Nanobody mutations at the surface of FliW

A tryptophan, with nonpolar side chains and a few positive charges nearby, marked the site on the target, the flagellar assembly factor FliW from Armatimonadota. The binder was a nanobody (VHH) with three binding loops, CDR1 to CDR3. All structures and outcomes were computational predictions, not experimental measurements.

Target sequence: MTILGTRFGDIDYSADDIITFEDGMIGFPKHHRYILLNTKPDTAFRWLQSLDEPTLAFLVAFPEMLVSGYSPLIDDRSVSELELTEECPKLLLTTVTIPPGKPNDMTTNLLGPIIVNGATMKAKQVVLQDDAYTVRHRVFAVTEKVAERAVA

Starting nanobody: QVQLQESGGGLVQAGGSLRLSCAVSGSTSIILSVDWYRQAPGKQRELVASLTFDGGTDYADSVKGRFTITRDNAKNTVYLQMNSLKPEDTAVYYCHAWALGDGKTLRLLQYWGQGTQVTVSS

Structure prediction before any mutation:
């Protein structure tokens, strides 16, 4: 199967690659089918590419690689809908937002993780009820006036 | 390695238009934004327009409503459409990109083009 006209060109995929969001992503409820693009295996980042809209892709991160001890508590309804078990492989992803012109200020949404059941390939973006995590977690540490470096 | 090649600069009369192109090529780095900067003689380089991977845009106040940044994914090319040009728009225009470094360490990298001259005569 091939999706045409993505920002990454034409992409071949198999039925086994399809991640299904029954309710879609927040803000995109009508787009249900996605694939995860792996550009480099050892980076914290991937593209979540829509199969329903070729121009739609999210930059996502593995939050466990960004925040030590990230361990969100998933509500019982989401556990049931995703058919999660203790044994199933699970994938956690968080979306990345970049303020225009300020990539060093990029953030990831730790309050709204995407949870993928690796056995069923069902996924859901959940909003955590616990306020321990933020929607705008800074990806890069602010070590001083980094914005001046970016302007060069 | 990301490579950026500008084209489309030149001499134009005030009130005229130009379209700059930035062809983006090179390796597999995740590109977060492609931007246009300009530097007039004796001035600091300034951000003119920015286009993030998700389509978000930002513009310098001096060019809002006159300049438009867009992308053609098929050609992997970012454009700066410059309308209603003024003599004060005269500068070398640089294509710029922010990218994530590859590997285990989180790094934010910058890439620059060689620049293209825009001259607006009165």
């Amino acid at each position: 199967m091939t999706i045409l006209g993505t920002r990454f060109g034409d992409i071949d995929y198999s039925a086994d690659d399809i991640i299904t969001f029954e309710d879609g992503m927040i803000g995109f409820p009508k787009h249900h089918r996605y694939i995860l693009l792996n550009t480099k295996p050892d980076t914290a980042f991937r593209w979540l590419q829509s199969l329903d809209e070729p121009t739609l892709a999210f930059l996502v991160a593995f939050p466990e690689m960004l925040v030590s001890g990230y361990s969100p508590l998933i509500d019982d309804r989401s556990v049931s809908e995703l058919e999660l078990t203790e044994e199933c492989p699970k994938l956690l992803l968080t979306t990345v937002t970049i303020p225009p012109g300020k990539p060093n200020d990029m953030t990831t949404n730790l309050l709204g993780p995407i949870i993928v059941n690796g056995a069923t390939m069902k996924a859901k973006q959940v909003v955590l009820q616990d306020d321990a995590y933020t929607v705008r977690h800074r990806v890069f540490a602010v070590t001083e006036k980094v914005a001046e470096r970016a302007v060069a | 390695q990301v490579q950026l090649q500008e084209s489309g600069g030149g001499l134009v009369q005030a009130g005229g238009s130009l379209r700059l192109s930035c062809a983006v090529s090179g390796s597999t780095s995740i590109i977060l934004s492609v931007d246009w900067y300009r530097q007039a003689p004796g001035k600091q380089r300034e951000l003119v327009a920015s286009l993030t991977f998700d389509g978000g845009t930002d513009y310098a106040d001096s060019v809002k409503g006159r300049f438009t940044i867009t992308r053609d994914n098929a050609k992997n090319t970012v454009y700066l459409q410059m309308n209603s040009l003024k003599p004060e728009d005269t500068a070398v225009y640089y294509c710029h990109a922010w990218a994530l470094g590859d590997g285990k360490t989180l790094r934010l990298l910058q890439y620059w083009g060689q620049g293209t001259q825009v001259t607006v005569s009165s």

Residues were numbered sequentially along each chain, not by an antibody scheme. Every mutation was made in the nanobody, on the best design so far, called the baseline.

1. D102K reversed the charge of a CDR3 aspartate that formed a salt bridge with target K40. The calculation disfavored the mutant. No reliable pose emerged, but trading an attractive pair for two lysines probably introduced repulsion.

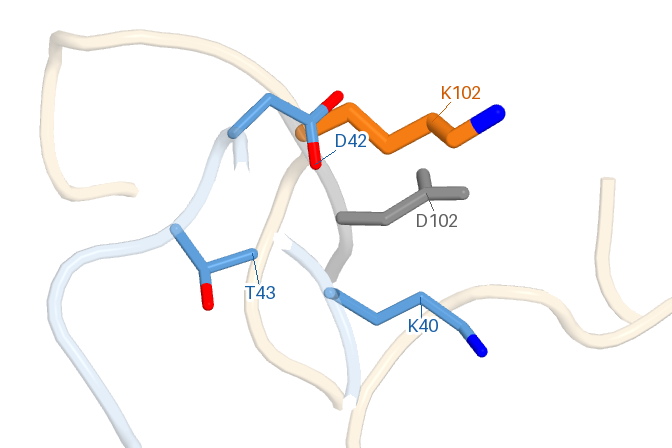
D102K, with the old side chain in gray, the new one in orange, and target K40, D42 and T43 in blue. The close-ups each come from a single predicted structure, whose polar contacts are dashed; the text counts only contacts that most of the models share.

2. F53V and T57P changed CDR2. F53 lay against target W47, L59 and I98, its backbone hydrogen-bonded to target R7, while T57 only grazed target P100. The pair was predicted to bind more weakly and could not be placed with confidence. Either the lost ring or proline's restricted backbone could have been responsible.

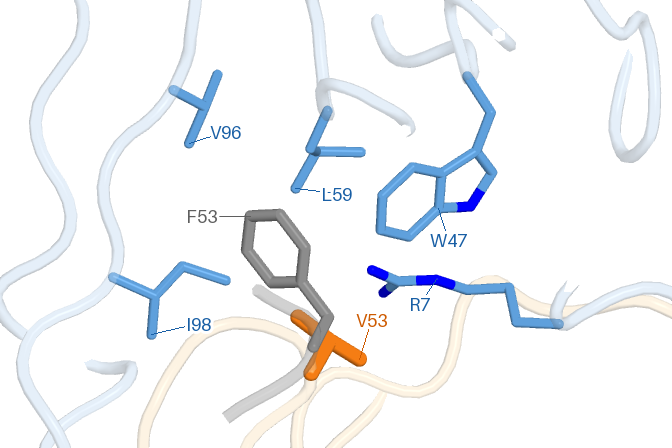
F53V among target R7, W47, L59, V96 and I98.

3. D54Q put a longer, neutral amide in place of a CDR2 aspartate that brushed target R7. This mutant was disfavored, and its pose was uncertain. Charges attract at a distance, so the aspartate may have mattered despite its slight contact.

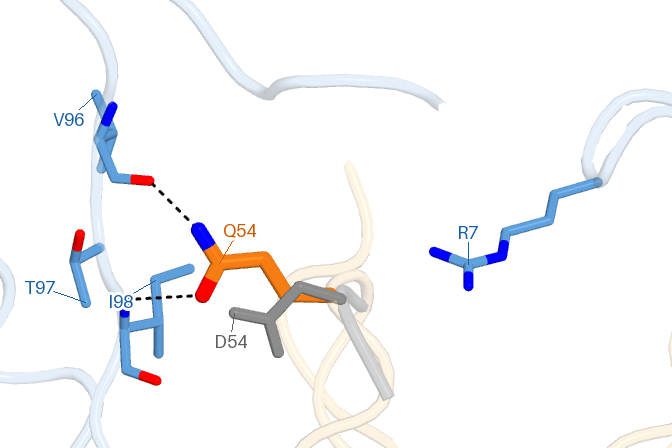
D54Q near target R7, V96, T97 and I98.

4. D54N neutralized the same aspartate, and Q110N shortened a CDR3 residue in faint contact with target R149 and A150. Predicted binding was weaker, with no dependable pose. Asparagine roughly preserves aspartate's shape, so lost charge was again a plausible cause, although Q110N may have contributed.

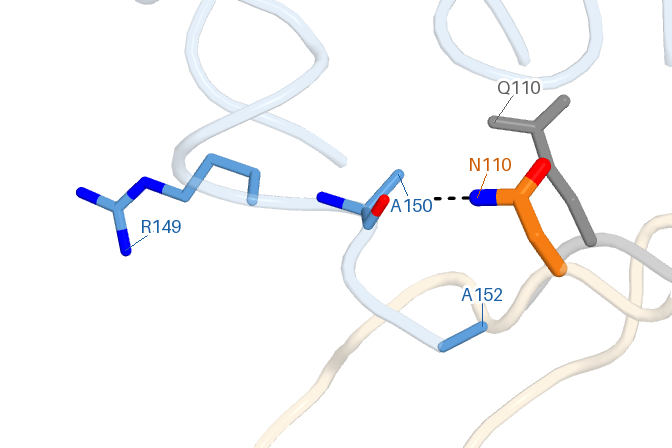
Q110N near target R149, A150 and A152.

5. G56P replaced a CDR2 glycine that skimmed target P100, and R107V replaced a CDR3 arginine with no consistent target partner. The calculation disfavored the combination and left its placement unresolved. The contacts did not explain this, though proline might have distorted the loop.

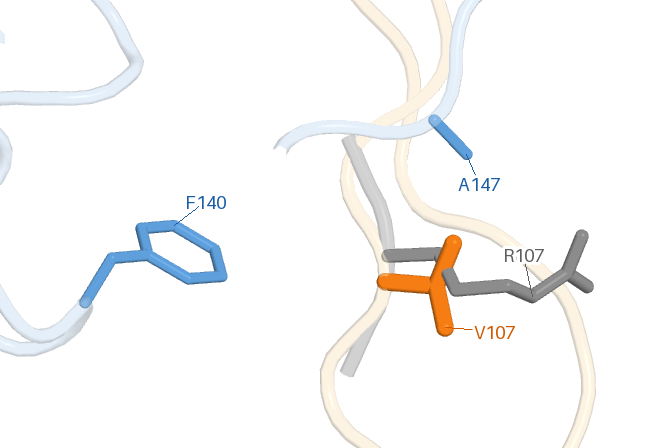
R107V with target F140 and A147.

6. L32V shortened a CDR1 side chain that rested on target I98 and M106. The mutant was predicted to bind far more tightly and became the baseline. V32 kept only target I98, and other contacts rearranged. The backbone of binder S29 gained a hydrogen bond to target W47, binder I30 moved from target F45 and W47 to K40, and binder L100 reached target T39. The smaller side chain may have let CDR1 settle more comfortably.

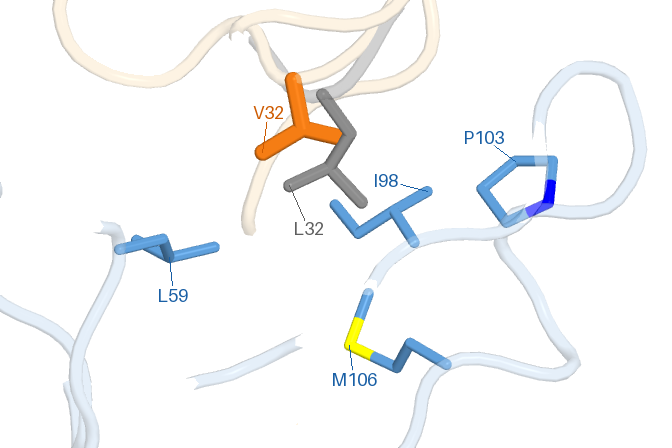
L32V among target L59, I98, P103 and M106.

7. D58N removed the charge from a CDR2 residue lying against target P100. It was strongly disfavored. The nanobody adopted a different pose, with N58 against target E86. The acid may have helped select the earlier orientation, although its contact with a proline did not explain how.

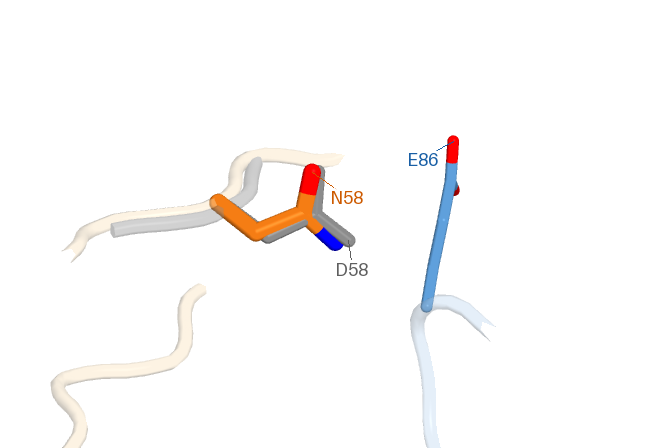
D58N beside target E86, with the old binder laid onto the new pose.

8. S50Q lengthened a CDR2 serine hydrogen-bonded to the backbone of target G101, while W98F shrank a CDR3 ring touching target P103 and N104. Much weaker binding was predicted, and no trustworthy pose was found. Glutamine may have been too long for that bond, or phenylalanine too small to cover the same surface.

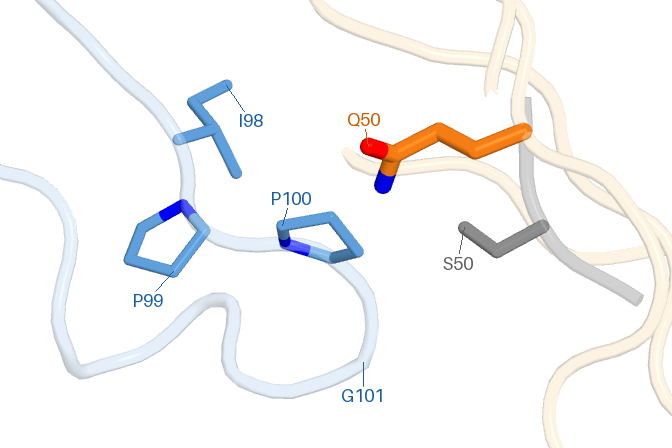
S50Q beside target I98, P99, P100 and G101.

9. F53D put an acid in place of the ring lying on target W47, L59 and I98, and Y111R changed a CDR3 residue without lasting target contact. The calculation strongly disfavored this mutant. In a shifted pose, D53 kept target W47 and made a backbone hydrogen bond to R7, but lost L59 and I98. Binder I30 returned to target F45 and W47. A charge beside nonpolar residues was probably costly, though Y111R was not tested separately.

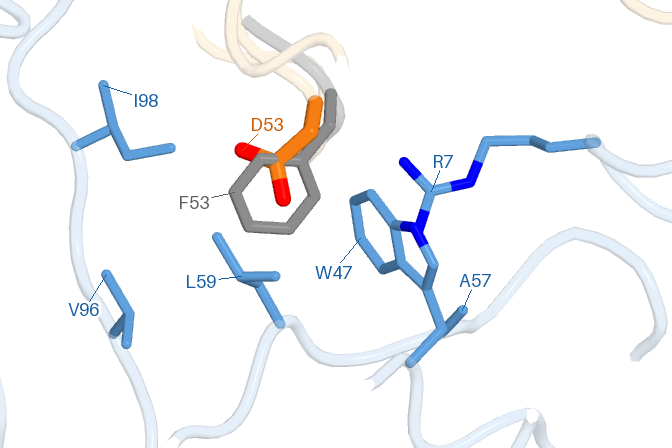
F53D among target R7, W47, L59 and I98.

10. L100E introduced an acid where a CDR3 leucine touched target T39 and F45. The mutant was predicted to bind much more weakly. Its pose was undetermined, but glutamate would likely have had to shed water against target F45 with little compensation.

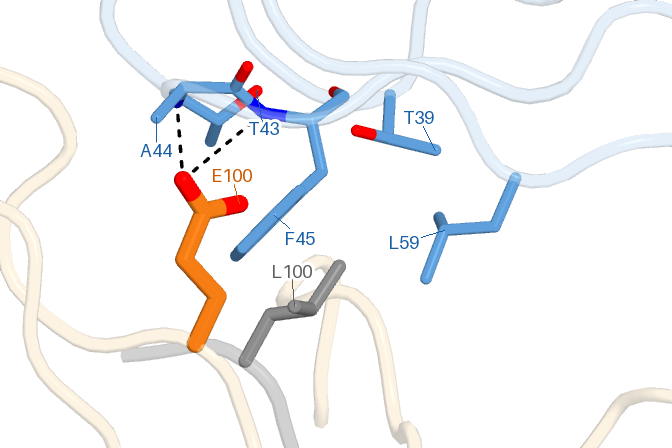
L100E near target T39, A44, F45 and L59.

11. T52F and F53W enlarged adjacent CDR2 residues, the first touching target I98 and P100, the second target W47, L59 and I98. The pair was heavily disfavored and yielded no convincing pose. One or both large rings may have overfilled the space around target I98.

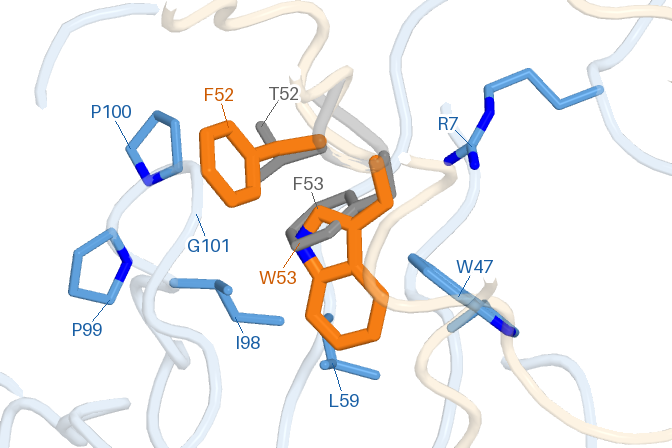
F53W and T52F near target W47, L59, I98 and P100, with the mutant laid onto the earlier design's pose.

12. D58E lengthened the acid resting on target P100. Predicted binding was essentially unchanged, and the baseline kept D58. E58 preserved the contact, and binder S29 gained a hydrogen bond to the backbone of target T39. Taken with D58N, this suggested that charge mattered more than length here.

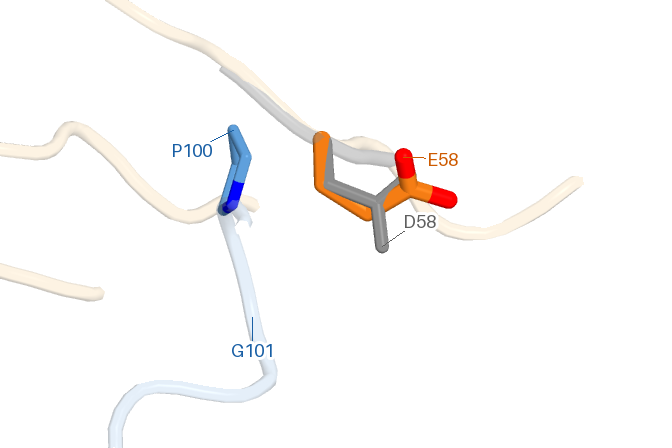
D58E beside target P100 and G101.

13. F53Y added a hydroxyl to the ring on target W47, L59 and I98, and L106P replaced a CDR3 leucine touching target A44, F45, L66 and F140. The calculation favored the mutant, and both mutations entered the baseline. Y53 kept the ring's contacts, added target F58, and hydrogen-bonded to the backbones of target L59 and V96, while its own backbone bonded to target R7. P106 exchanged target A44 for V139. Binder I30 returned to target F45 and W47, and binder S29 lost its bond to the latter. The new hydrogen bonds or a stiffer CDR3 could have supplied the gain.

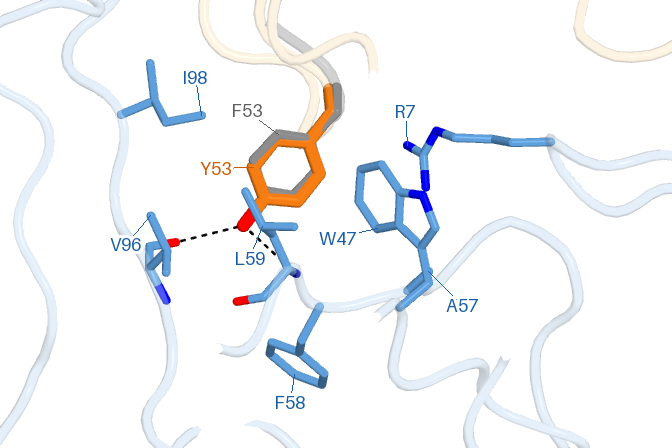
F53Y among target R7, W47, F58, L59, V96 and I98.

14. T52V swapped a hydroxyl for a methyl against target I98 and P100. Y53H replaced the tyrosine that had just linked target R7 with the patch around W47 and L59. Tighter binding was predicted, and this pair was also carried forward. V52 kept both contacts. H53 retained target W47 and the backbone bond to R7 and added another hydrogen bond to that arginine, but gave up tyrosine's other contacts. The new bond, valine's better match to nonpolar neighbors, or both may have outweighed those losses.

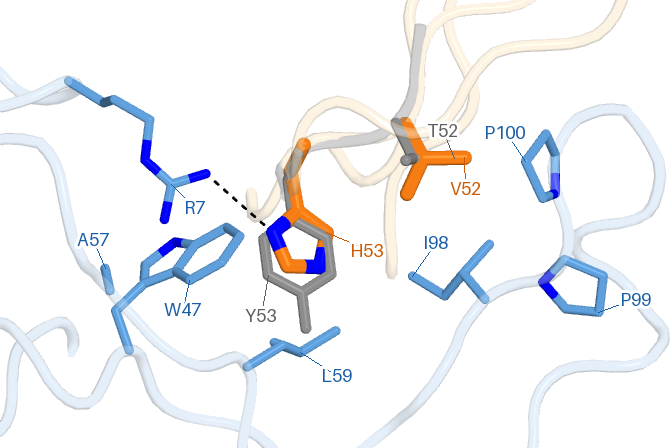
Y53H and T52V among target R7, W47, L59, I98 and P100.

15. T57Y enlarged a CDR2 residue at the edge of target P100, and L100H put a polar ring where leucine now touched target F45, L59 and M106. The mutant was strongly disfavored. The pose changed: H100 met target L37, N38 and R46, hydrogen-bonding to the last, while Y57 found no stable partner. As with L100E, losing a nonpolar anchor was a plausible cause, though T57Y could not be excluded.

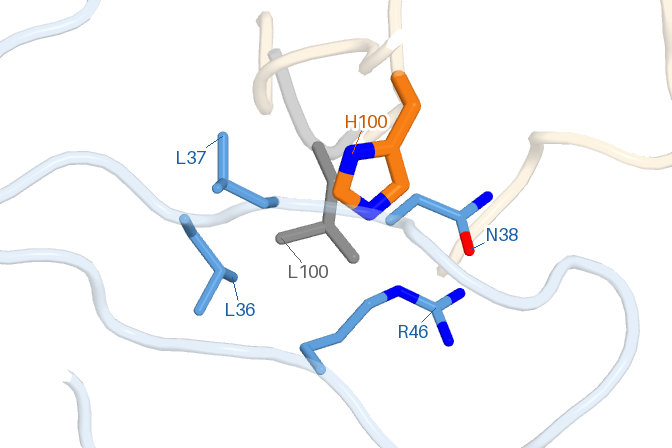
L100H near target L36, L37, N38 and R46, with the old binder laid onto the new pose.

16. V32L restored leucine where valine touched target I98, and P106D replaced the proline lying on target F45, L66, V139 and F140. The combination was predicted to bind more weakly. The pose shifted, L32 added target W47, and D106 held only target F140. Both mutations may have hurt, since leucine had already fared worse at position 32 and aspartate was a poor match for a nonpolar patch.

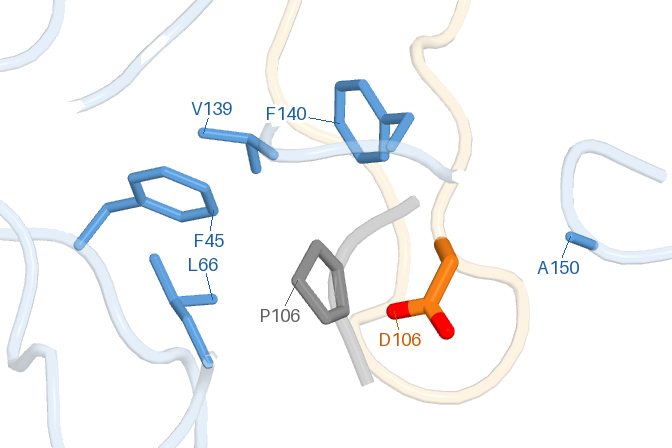
P106D among target F45, L66, V139 and F140.

17. L100P and P106L exchanged two CDR3 residues, the leucine on target F45, L59 and M106 and the proline on target F45, L66, V139 and F140. Computed binding was far weaker, with no reliable pose. Earlier baselines had tolerated L106, so suspicion fell mainly on L100P, which could have bent the loop and removed packing.

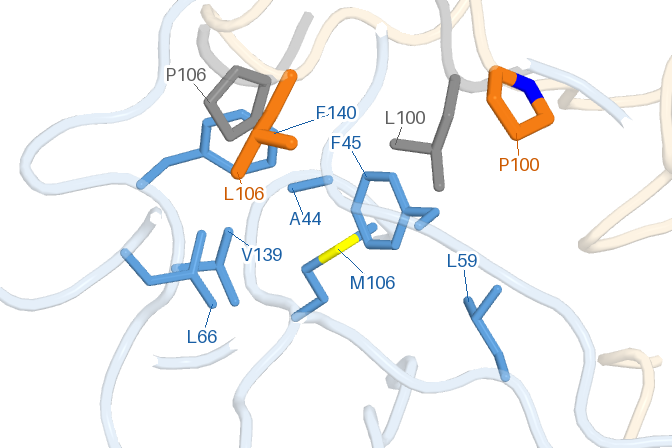
P106L and L100P among target F45, L59, L66, M106, V139 and F140.

18. G103A added a methyl to a CDR3 glycine that lightly touched target D42, T43 and A44. The calculation was indifferent, so the baseline kept glycine. A103 still only brushed target D42 and T43, and binder T28 gained a hydrogen bond to target K40. The position was probably too peripheral for a methyl to matter.

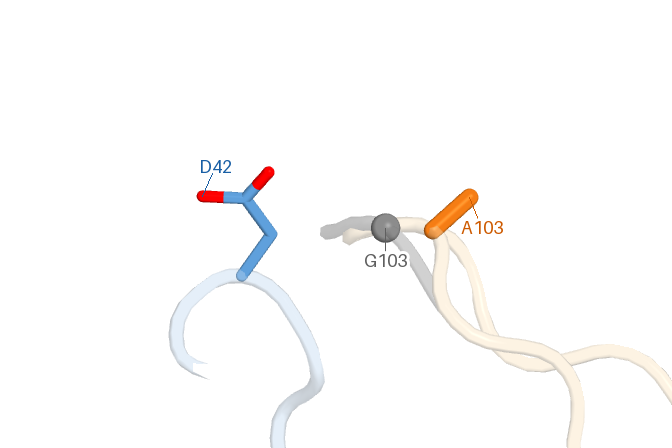
G103A beside target D42.

The best design was mutant 14, which carried L32V, T52V, F53H and L106P relative to the start. It was predicted to bind far more tightly than the starting nanobody, and its interface was modelled with confidence.

Final nanobody: QVQLQESGGGLVQAGGSLRLSCAVSGSTSIIVSVDWYRQAPGKQRELVASLVHDGGTDYADSVKGRFTITRDNAKNTVYLQMNSLKPEDTAVYYCHAWALGDGKTPRLLQYWGQGTQVTVSS

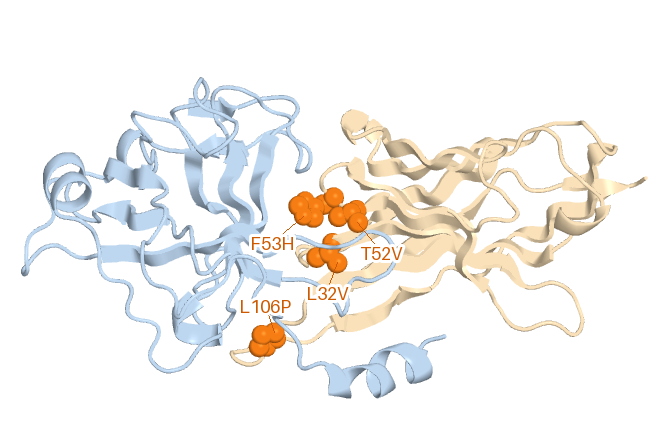
The final complex, with the target in pale blue, the binder in pale orange, and side chains that differ from the start as orange spheres.

Overall, the predictions favored compact nonpolar side chains against the target's nonpolar surface. Binder V32 on target I98 was the clearest case, and the only gain traced to a single mutation. In the same interface, binder I30 covered target F45 and W47, binder V52 met target I98 and P100, binder L100 lay on target F45, L59 and M106, and binder P106 lay on target F45, L66, V139 and F140. Binder W98 and L108 added packing around target P103. At binder position 53, beside target W47 and R7, the most favored designs had a single ring able to form hydrogen bonds, although this position was never changed alone.

Among the binder's polar residues, the predictions favored keeping D102 opposite target K40, D54 near target R7, and an acid of either length at position 58. Binder S50 also retained its bond to the backbone of target G101. The calculation disfavored neutralizing the acids at 54 and 58, reversing the charge at 102, and putting an acid at 100. Less certainly, because the mutations came in pairs, it argued against acids at 53 or 106, valine at 53, added bulk at 50, 52 and 53, and proline at 56, 57 or 100.